Student: The target is the sporulation peptidase YabG from Eubacteriales, or possibly one domain of it: MSEIKIGDIVARKSYGYDVFFKVVDISEKDGERILTLKGISYRIEADAPESDLELQPEGKVREYRDRSWREAERTVADRMNDMMYYRYYVPRSRGWRKKAYYRDTSDDKAGRIMKPGKVLHLDGDKDYLGHCIAEYKKLGIEVVGEYVPEREQPAKVIPLLSEHRPDILVLTGHDGFIKGQDSYNSLSSYRTSKYFIEAVKEARRFNSDMDSLVIFAGACQSMYNEIIKAGANFASAPFRDLIHALDPVRVCQKIAFASIDTVLDAEDVINNTITGKTGIGGIQTRGKYREGFPAEPVE

The starting design is an 80-residue minibinder: SNLPVSVDEDGVEDVDDLAAQFTEQFYDLQEEYPEVSDEEIVRALNEVFGKFAARMNWAINGFLDDDAPGGLLIIDIIEF

Predicted starting complex, target first:
Amino acid sequence: MSEIKIGDIVARKSYGYDVFFKVVDISEKDGERILTLKGISYRIEADAPESDLELQPEGKVREYRDRSWREAERTVADRMNDMMYYRYYVPRSRGWRKKAYYRDTSDDKAGRIMKPGKVLHLDGDKDYLGHCIAEYKKLGIEVVGEYVPEREQPAKVIPLLSEHRPDILVLTGHDGFIKGQDSYNSLSSYRTSKYFIEAVKEARRFNSDMDSLVIFAGACQSMYNEIIKAGANFASAPFRDLIHALDPVRVCQKIAFASIDTVLDAEDVINNTITGKTGIGGIQTRGKYREGFPAEPVE
Amino acid sequence: SNLPVSVDEDGVEDVDDLAAQFTEQFYDLQEEYPEVSDEEIVRALNEVFGKFAARMNWAINGFLDDDAPGGLLIIDIIEF
Repeated sequence: MSEIKIGDIVARKSYGYDVFFKVVDISEKDGERILTLKGISYRIEADAPESDLELQPEGKVREYRDRSWREAERTVADRMNDMMYYRYYVPRSRGWRKKAYYRDTSDDKAGRIMKPGKVLHLDGDKDYLGHCIAEYKKLGIEVVGEYVPEREQPAKVIPLLSEHRPDILVLTGHDGFIKGQDSYNSLSSYRTSKYFIEAVKEARRFNSDMDSLVIFAGACQSMYNEIIKAGANFASAPFRDLIHALDPVRVCQKIAFASIDTVLDAEDVINNTITGKTGIGGIQTRGKYREGFPAEPVE
Repeated sequence: SNLPVSVDEDGVEDVDDLAAQFTEQFYDLQEEYPEVSDEEIVRALNEVFGKFAARMNWAINGFLDDDAPGGLLIIDIIEF
């Protein structure tokens, strides 16, 4: 076993090997190698001295990936390639009340235009972005995914919002509370929260309407209260906890398929996420699902 | 709308049950609130039933079709 290199998968001994990381940078301080780490399942960035790190063998990495991604990618839509569509025809006046309603179980939407909310997803992690896009596609959600480093998101968000006009904006990547910081209330205590907060503020300059644009922002241990105050509908991490790479997709799923006539309680959205209320919080939010008419002409 | 709409959640096992409750409340509201338009009744039902449907990974939308003889209420439900 020789020297740890960029690209290696490691775990921290002092944390009991709880999270696996990819080494993304190596620096030296006082003759000791300090490695910058990004989670391979959680949206966490950390650093550690090489002496606290242990290379993980290929077999353990496969087991960890299988455990952490298979459960997270387990959605109802994952087992169904098509949505089930039902239509009931009901007389407008009460008459025969027996259950005489019928349904049309068709893969074709029977000439209706069905439009779940559209997502614009900015992500500071290319691998996580790829996994999120695949999950959106399984769910039938229209998405534009962009790799945008966290620090660049404030500058990119308005042009991308103007170009794509989404219903739902995701601003995510990696974050973390910096070890040894004394204050949870200081922006400088967090690796990237500042950029998510700034990007949300920019997005709200473009569209201040909380109903017409729904925003999720943040990553692991992000400064939740400030992200919400900046104008996000949902944010990570009210308890500075870890969040899974796919948690933002689960937030978008509930919103994209809820009718625009419906206001969702925040708990209903949060309960669909992998992490739940320790990692995701938010406010009441209007849905983004639209249904259109007319029917297609018959030839 | 301030109409008294609610879903009996224990009574919903599938989409047929949800459609049945939507229908019955549509009729009950027509009878109880004759001054309220059918459009307003449907809008109130869509709001409350839509919230329940979203928790079940369903979408529901009712609308009126005046072109059919006698008029119809159409209820669309999507199951993801």

How does it sit?

Tutor: Every structure and binding outcome here is computed, not measured. The binder's second strand pairs, backbone to backbone, with the target strand running from Met84 to Val90. Its first helix lies over the target's Tyr86, Tyr88 and Val90 and reaches the loop carrying Arg92 and Arg94, both met by acidic binder residues. Its second helix contacts the target's Lys254, Asp265 and Asp268. We compare each candidate with the incumbent, the best design so far.

Student: The first candidate combines Tyr27→Gln, Leu73→Glu and Ile74→Pro. In the first helix, Tyr27 rests on the target's Val90, Pro91, Ser93 and Arg94. In the second strand, Leu73 pairs with target Val90, and Ile74 touches target Arg87 and Tyr89. Do these mutations bring about stronger predicted binding?

Tutor: No, predicted binding weakens greatly, and no reliable pose emerges. Proline may disrupt the paired strand while the polar replacements remove hydrophobic contact, but no single mutation can be blamed.

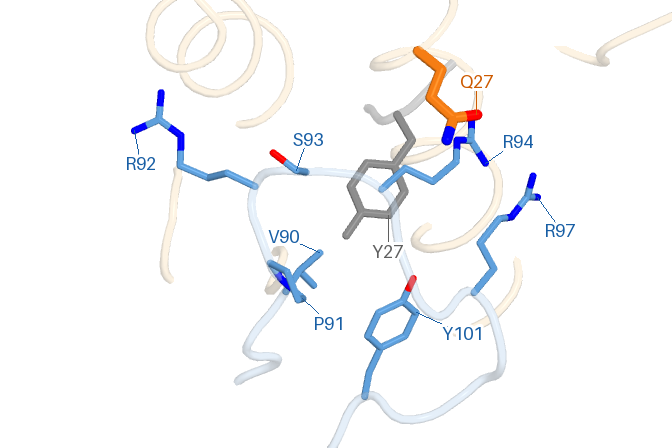
Tyr27→Gln laid onto the earlier pose near target Val90 to Arg94, with the old side chain gray, the new one orange and target residues blue. Here and below, any dashes link polar atoms that lie close in one sampled model; the discussion ignores those that don't recur across predictions.

Student: Next is Asp65→Met, in the first strand, where the aspartate has no steady target contact. I claim that variant and incumbent are predicted to bind about equally. True or false?

Tutor: False; the variant is predicted to bind better and becomes the incumbent. Methionine finds no lasting partner either, and binder Asp76 loses its salt bridge to target Arg112, so the contacts don't explain the gain.

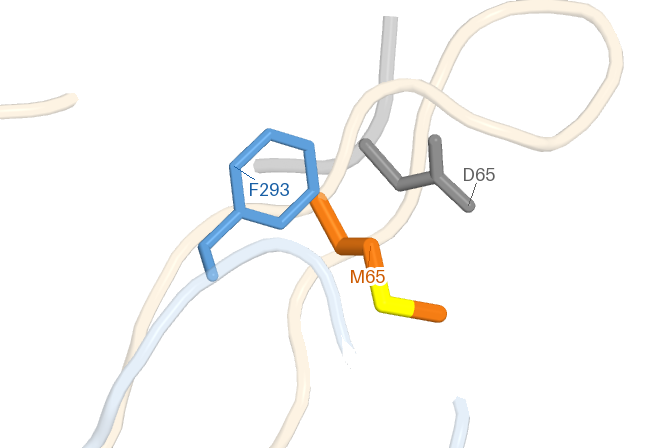
Asp65→Met, shown with target Phe293.

Student: Ile78, in the binder's second strand, lies against the target's Met83, Tyr85 and Phe257. Does Ile78→Phe give better predicted affinity?

Tutor: Yes, better predicted affinity, so it is kept. Phenylalanine meets target Tyr85, Phe257 and Tyr289. Its broad ring probably fills this aromatic patch more fully.

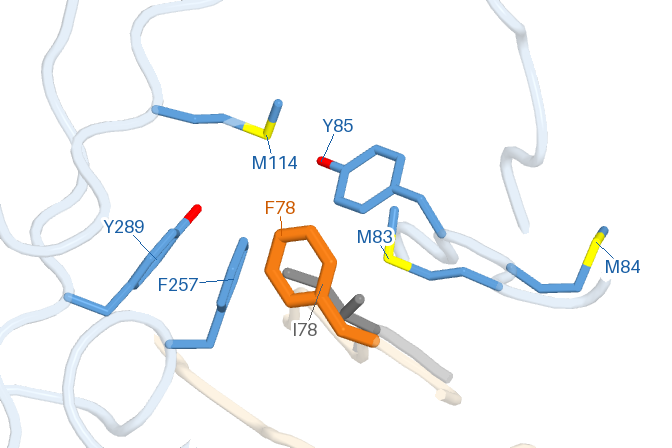
Ile78→Phe among target Met83, Tyr85, Phe257 and Tyr289.

Student: The binder's Ala59, in the first strand, also touches target Phe257. Would Ala59→Glu make binding worse or better?

Tutor: Far worse, by prediction. Glutamate touches target Phe257 and Ala258, while binder Phe80 loses contact with target Gln253. Placing a larger, charged group against a hydrophobic surface is probably costly.

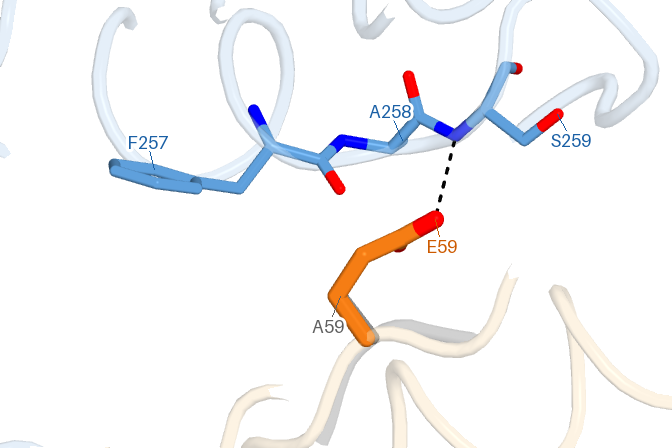
Ala59→Glu beside target Phe257, Ala258 and Ser259.

Student: The binder ends in Phe80, which rests on the target's Met83, Gln253 and Phe257. Does Phe80→Asp favour binding or disfavour it?

Tutor: It strongly disfavours modelled binding, leaving the binder's placement uncertain. A small carboxylate is presumably a poor substitute for a ring on this largely nonpolar surface.

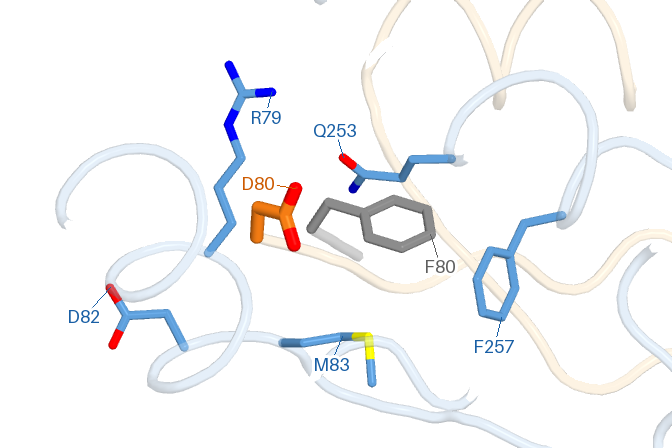
Phe80→Asp laid onto the earlier pose near target Met83, Gln253 and Phe257.

Student: Now take Arg55→Lys, Leu72→Trp and Leu73→Ile together. Arg55, in the second helix, grazes target Asp268. In the second strand, Leu72 brushes target Tyr89 through Arg92, and Leu73 pairs with target Val90. Is this a stronger or weaker candidate?

Tutor: Stronger, the prediction suggests, and all three mutations enter the incumbent. Lys55 forms salt bridges with target Asp265 and Asp268. Trp72 lies against target Tyr89, Val90, Pro91 and Tyr102, while Ile73 keeps the pairing and adds contact with target Arg92. Charge pairing and broader packing could both help, but their shares can't be separated.

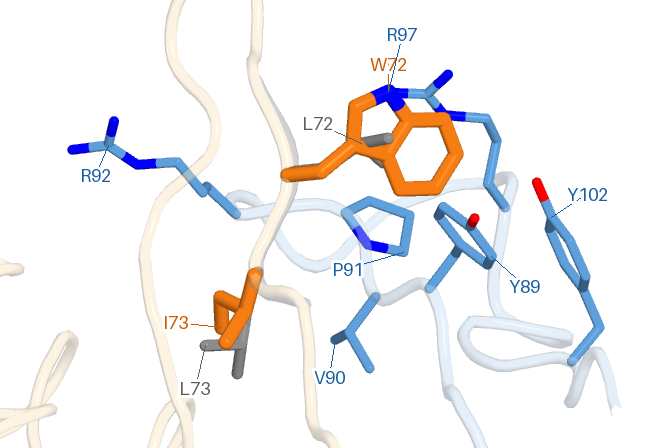
Leu72→Trp and Leu73→Ile with target Tyr89 to Arg92 and Tyr102.

Student: Phe26, in the binder's first helix, leans on target Arg92. Does Phe26→Tyr bring about stronger binding?

Tutor: No; predicted binding roughly matches the incumbent's, so Phe26 stays. Tyrosine adds a hydrogen bond to that arginine's backbone, but binder Ile73 loses its packing against target Val90. The two may offset each other.

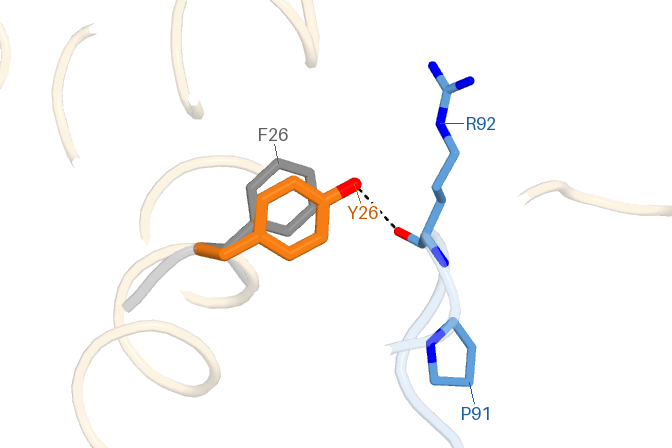
Phe26→Tyr beside target Pro91 and Arg92.

Student: Phe80→Asn replaces the ring touching target Met83, Gln253 and Phe257 with a neutral amide. Variant and incumbent should bind about equally: true or false?

Tutor: False; the variant is predicted to bind far worse. Asparagine leaves those partners and touches target Arg79. Since aspartate also fares badly, losing the hydrophobic ring is a likelier cause than charge alone.

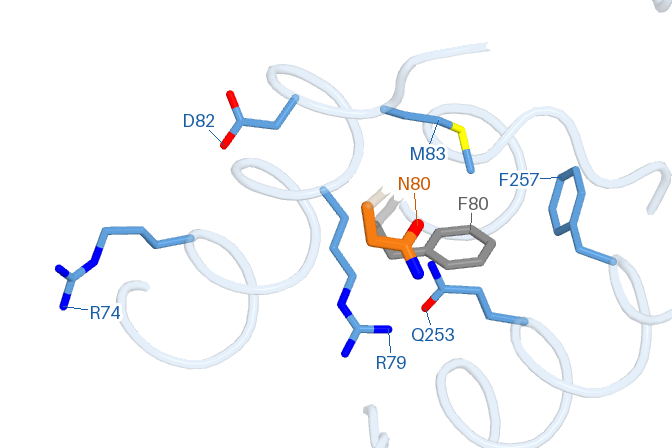
Phe80→Asn with target Arg79, Met83, Gln253 and Phe257.

Student: Glu47, in the binder's second helix, only skims the target's Asp261 and Thr262. Does Glu47→Ile give better affinity?

Tutor: No, much poorer predicted affinity. Isoleucine settles against target Asp261, and some contacts appear elsewhere. A greasy group may hinder that carboxylate's hydration, though the contacts don't readily explain so large a drop.

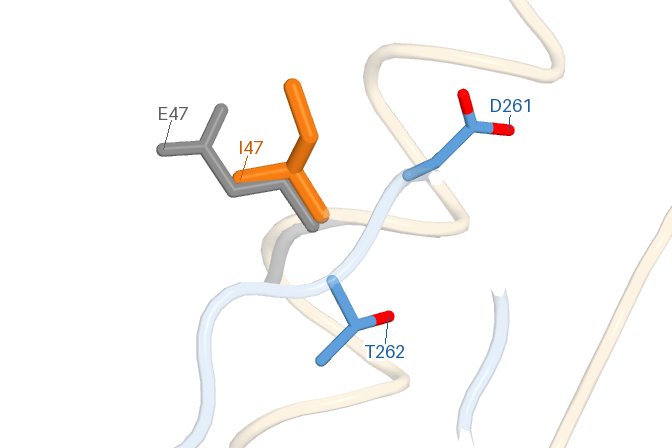
Glu47→Ile near target Asp261 and Thr262.

Student: Asp76, in the binder's second strand, hydrogen-bonds to target Tyr85 and forms a salt bridge with target Arg87, but sits near the like-charged target Glu291. Would Asp76→Asn make binding worse or better?

Tutor: Neither, as modelled, and aspartate stays. Asparagine hydrogen-bonds to target Tyr289 and Glu291, but the bridge to Arg87 goes, as do those made by binder Lys55. Relief from repulsion may be cancelled by lost attraction.

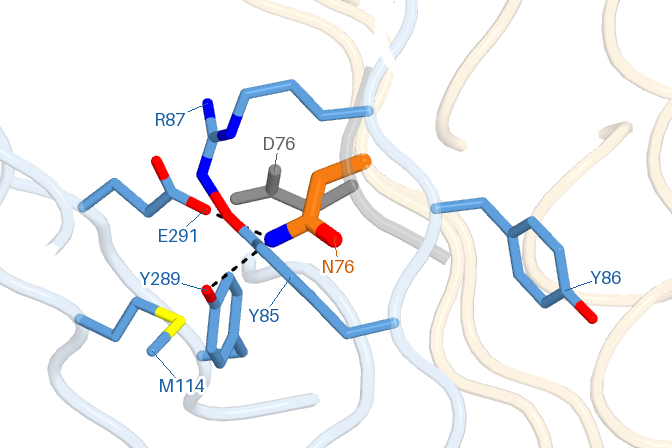
Asp76→Asn among target Tyr85, Arg87, Tyr289 and Glu291.

Student: Consider Asp67→Met, Ile75→Leu and Phe78→Val. Asp67, in a loop, grazes target Pro294 and Ala295. Ile75 pairs with and rests on target Tyr88, and Phe78 now touches target Met83, Tyr85, Met114, Phe257 and Tyr289. Does the combination favour binding or disfavour it?

Tutor: It heavily disfavours predicted binding, with no dependable arrangement of the complex. Shrinking Phe78 could leave a gap in the aromatic patch, but either companion mutation might contribute.

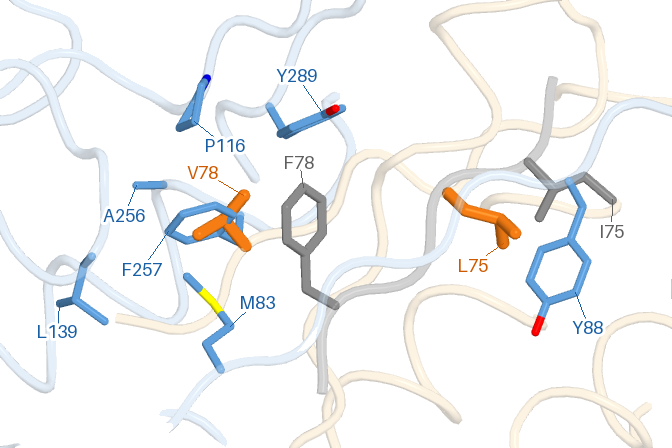
Phe78→Val and Ile75→Leu laid onto the earlier pose near target Met83, Tyr88, Phe257 and Tyr289.

Student: What about Phe78→Ile alone, restoring the original residue in that same patch? Stronger candidate or weaker?

Tutor: Weaker, according to the prediction. Isoleucine keeps target Tyr85 and Phe257 but misses Met83, Met114 and Tyr289, and binder Asp76 loses its hold on target Tyr85. This agrees with the earlier swap, suggesting that the ring's reach matters.

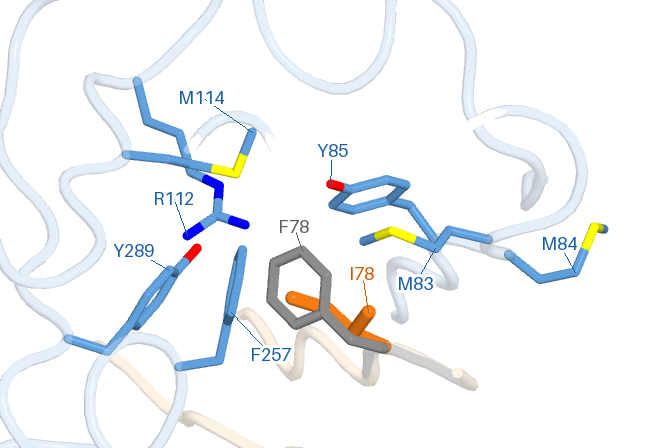
Phe78→Ile among target Met83, Tyr85, Met114, Phe257 and Tyr289.

Student: Asn46, in the binder's second helix, hydrogen-bonds to target Asp261 and has a backbone hydrogen bond with target Thr262. Does Asn46→Ser bring about stronger binding?

Tutor: No, computed binding weakens sharply. Serine hardly reaches either residue, and binder Lys55 loses its bridge to target Asp265. Serine is probably too short to maintain the bonding.

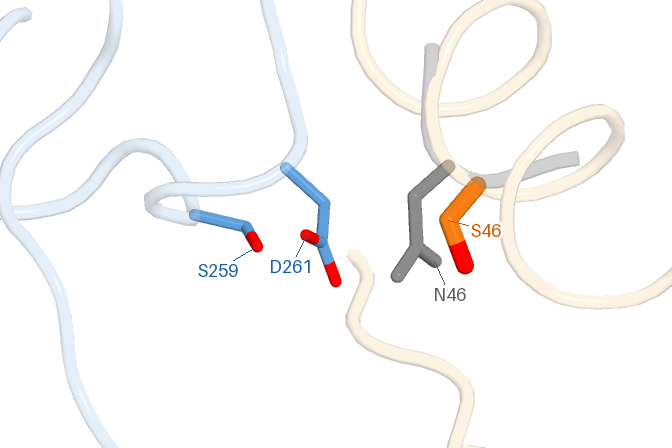
Asn46→Ser near target Ser259 and Asp261.

Student: One turn along, binder Gly50 lightly touches target Thr262. My claim is that Gly50→Lys leaves expected binding about equal. True or false?

Tutor: False; it is expected to be far worse. Lysine gains a salt bridge to target Asp261, but the pose shifts, and binder Arg43 and Asn46 lose that aspartate. Glycine's smallness may be what lets the helix sit close.

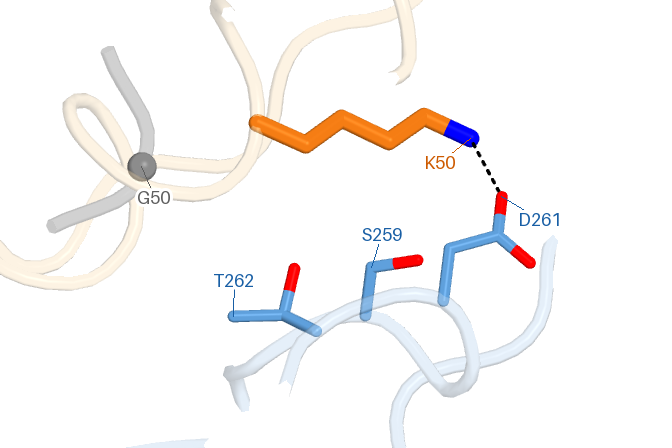
Gly50→Lys with target Ser259, Asp261 and Thr262.

Student: Asn46→Gln lengthens the residue bonded to target Asp261 and Thr262 while keeping its amide. Does it give better affinity?

Tutor: No, far poorer modelled affinity. Glutamine touches target Ser259 and Asp261 and keeps the backbone bond, but loses the hydrogen bond to Asp261. Binder Lys55 also loses its salt bridges. With shorter and longer replacements both suffering, the site seems to need asparagine's particular geometry.

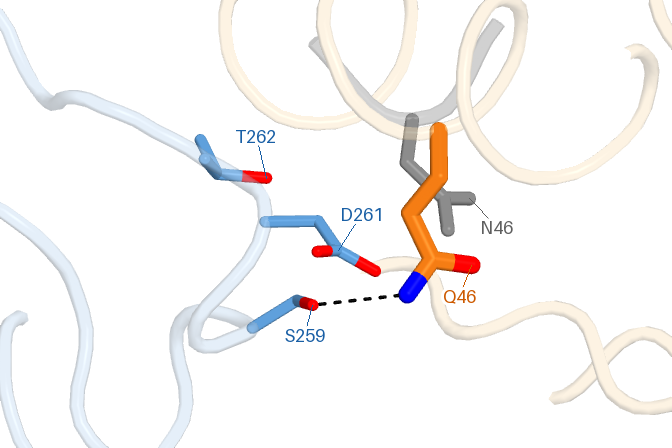
Asn46→Gln beside target Ser259, Asp261 and Thr262.

Student: Asp28, in the binder's first helix, forms a salt bridge with target Arg94. Would Asp28→Glu make binding worse or better?

Tutor: Neither, in the prediction, so the incumbent stands. Glutamate only brushes the arginine. That bridge may be dispensable, perhaps because binder Glu24 also pairs with target Arg94.

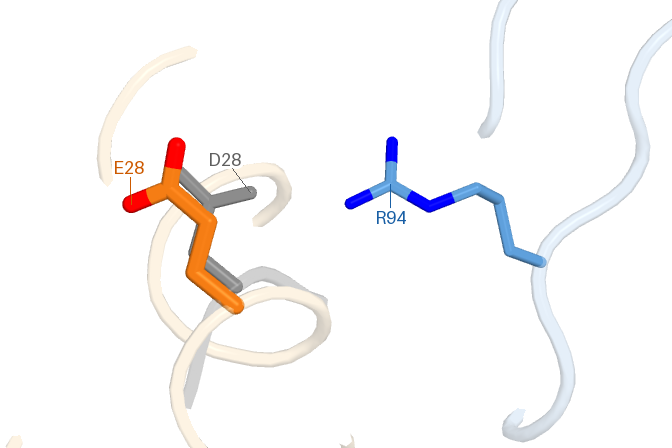
Asp28→Glu near target Arg94.

Student: Ala59→Ser adds a hydroxyl to the methyl group resting on target Phe257. Does that favour binding or disfavour it?

Tutor: It strongly disfavours predicted binding, although serine still touches Phe257 and hydrogen-bonds to its backbone. The contacts alone don't explain this. Taken with the glutamate result, it suggests that polar groups are costly to bury here.

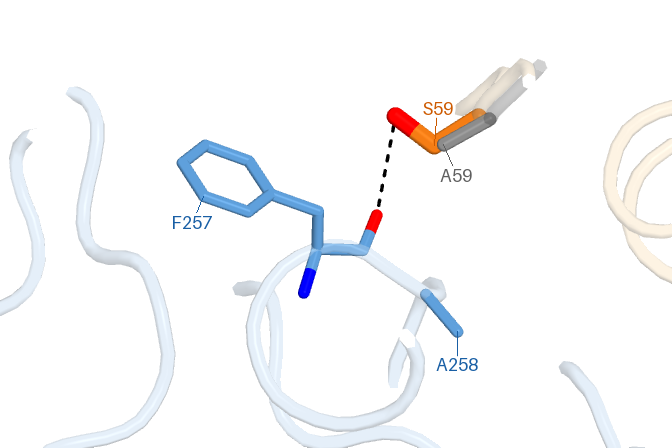
Ala59→Ser beside target Phe257 and Ala258.

Student: Which design comes out best overall?

Tutor: The one carrying Arg55→Lys, Asp65→Met, Leu72→Trp, Leu73→Ile and Ile78→Phe. It is predicted to bind far better than the start, with a confidently modelled interface. Its sequence is: SNLPVSVDEDGVEDVDDLAAQFTEQFYDLQEEYPEVSDEEIVRALNEVFGKFAAKMNWAINGFLMDDAPGGWIIIDIFEF

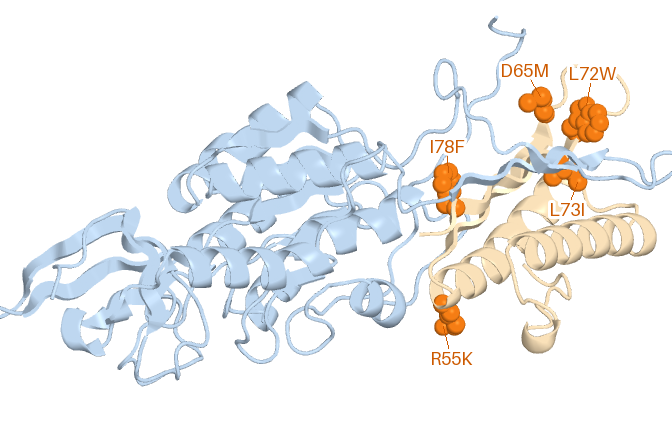
The final complex, with the target pale blue, the binder pale orange and side chains that differ from the start as orange spheres.

Student: So what does this target want from a binder?

Tutor: The predictions favour a binder strand paired along the target's Met84 to Val90, with aromatic rings at binder positions 78 and 80 covering the patch around target Met83 and Phe257. Beside them, they favour a small, nonpolar alanine at 59. In the second helix they prefer asparagine at 46, bonded to target Asp261, with glycine at 50 and glutamate over isoleucine at 47. The binder's Lys55, Trp72 and Ile73 are favoured as a set, and Met65 for reasons the contacts leave open. Positions 26, 28 and 76 tolerate the conservative swaps tried.

The predictions argue against polar residues at binder positions 59 and 80, a smaller side chain at 78, a change of length at 46 and bulk at 50. They also discourage adding a hydrogen bond or salt bridge at the expense of the existing fit.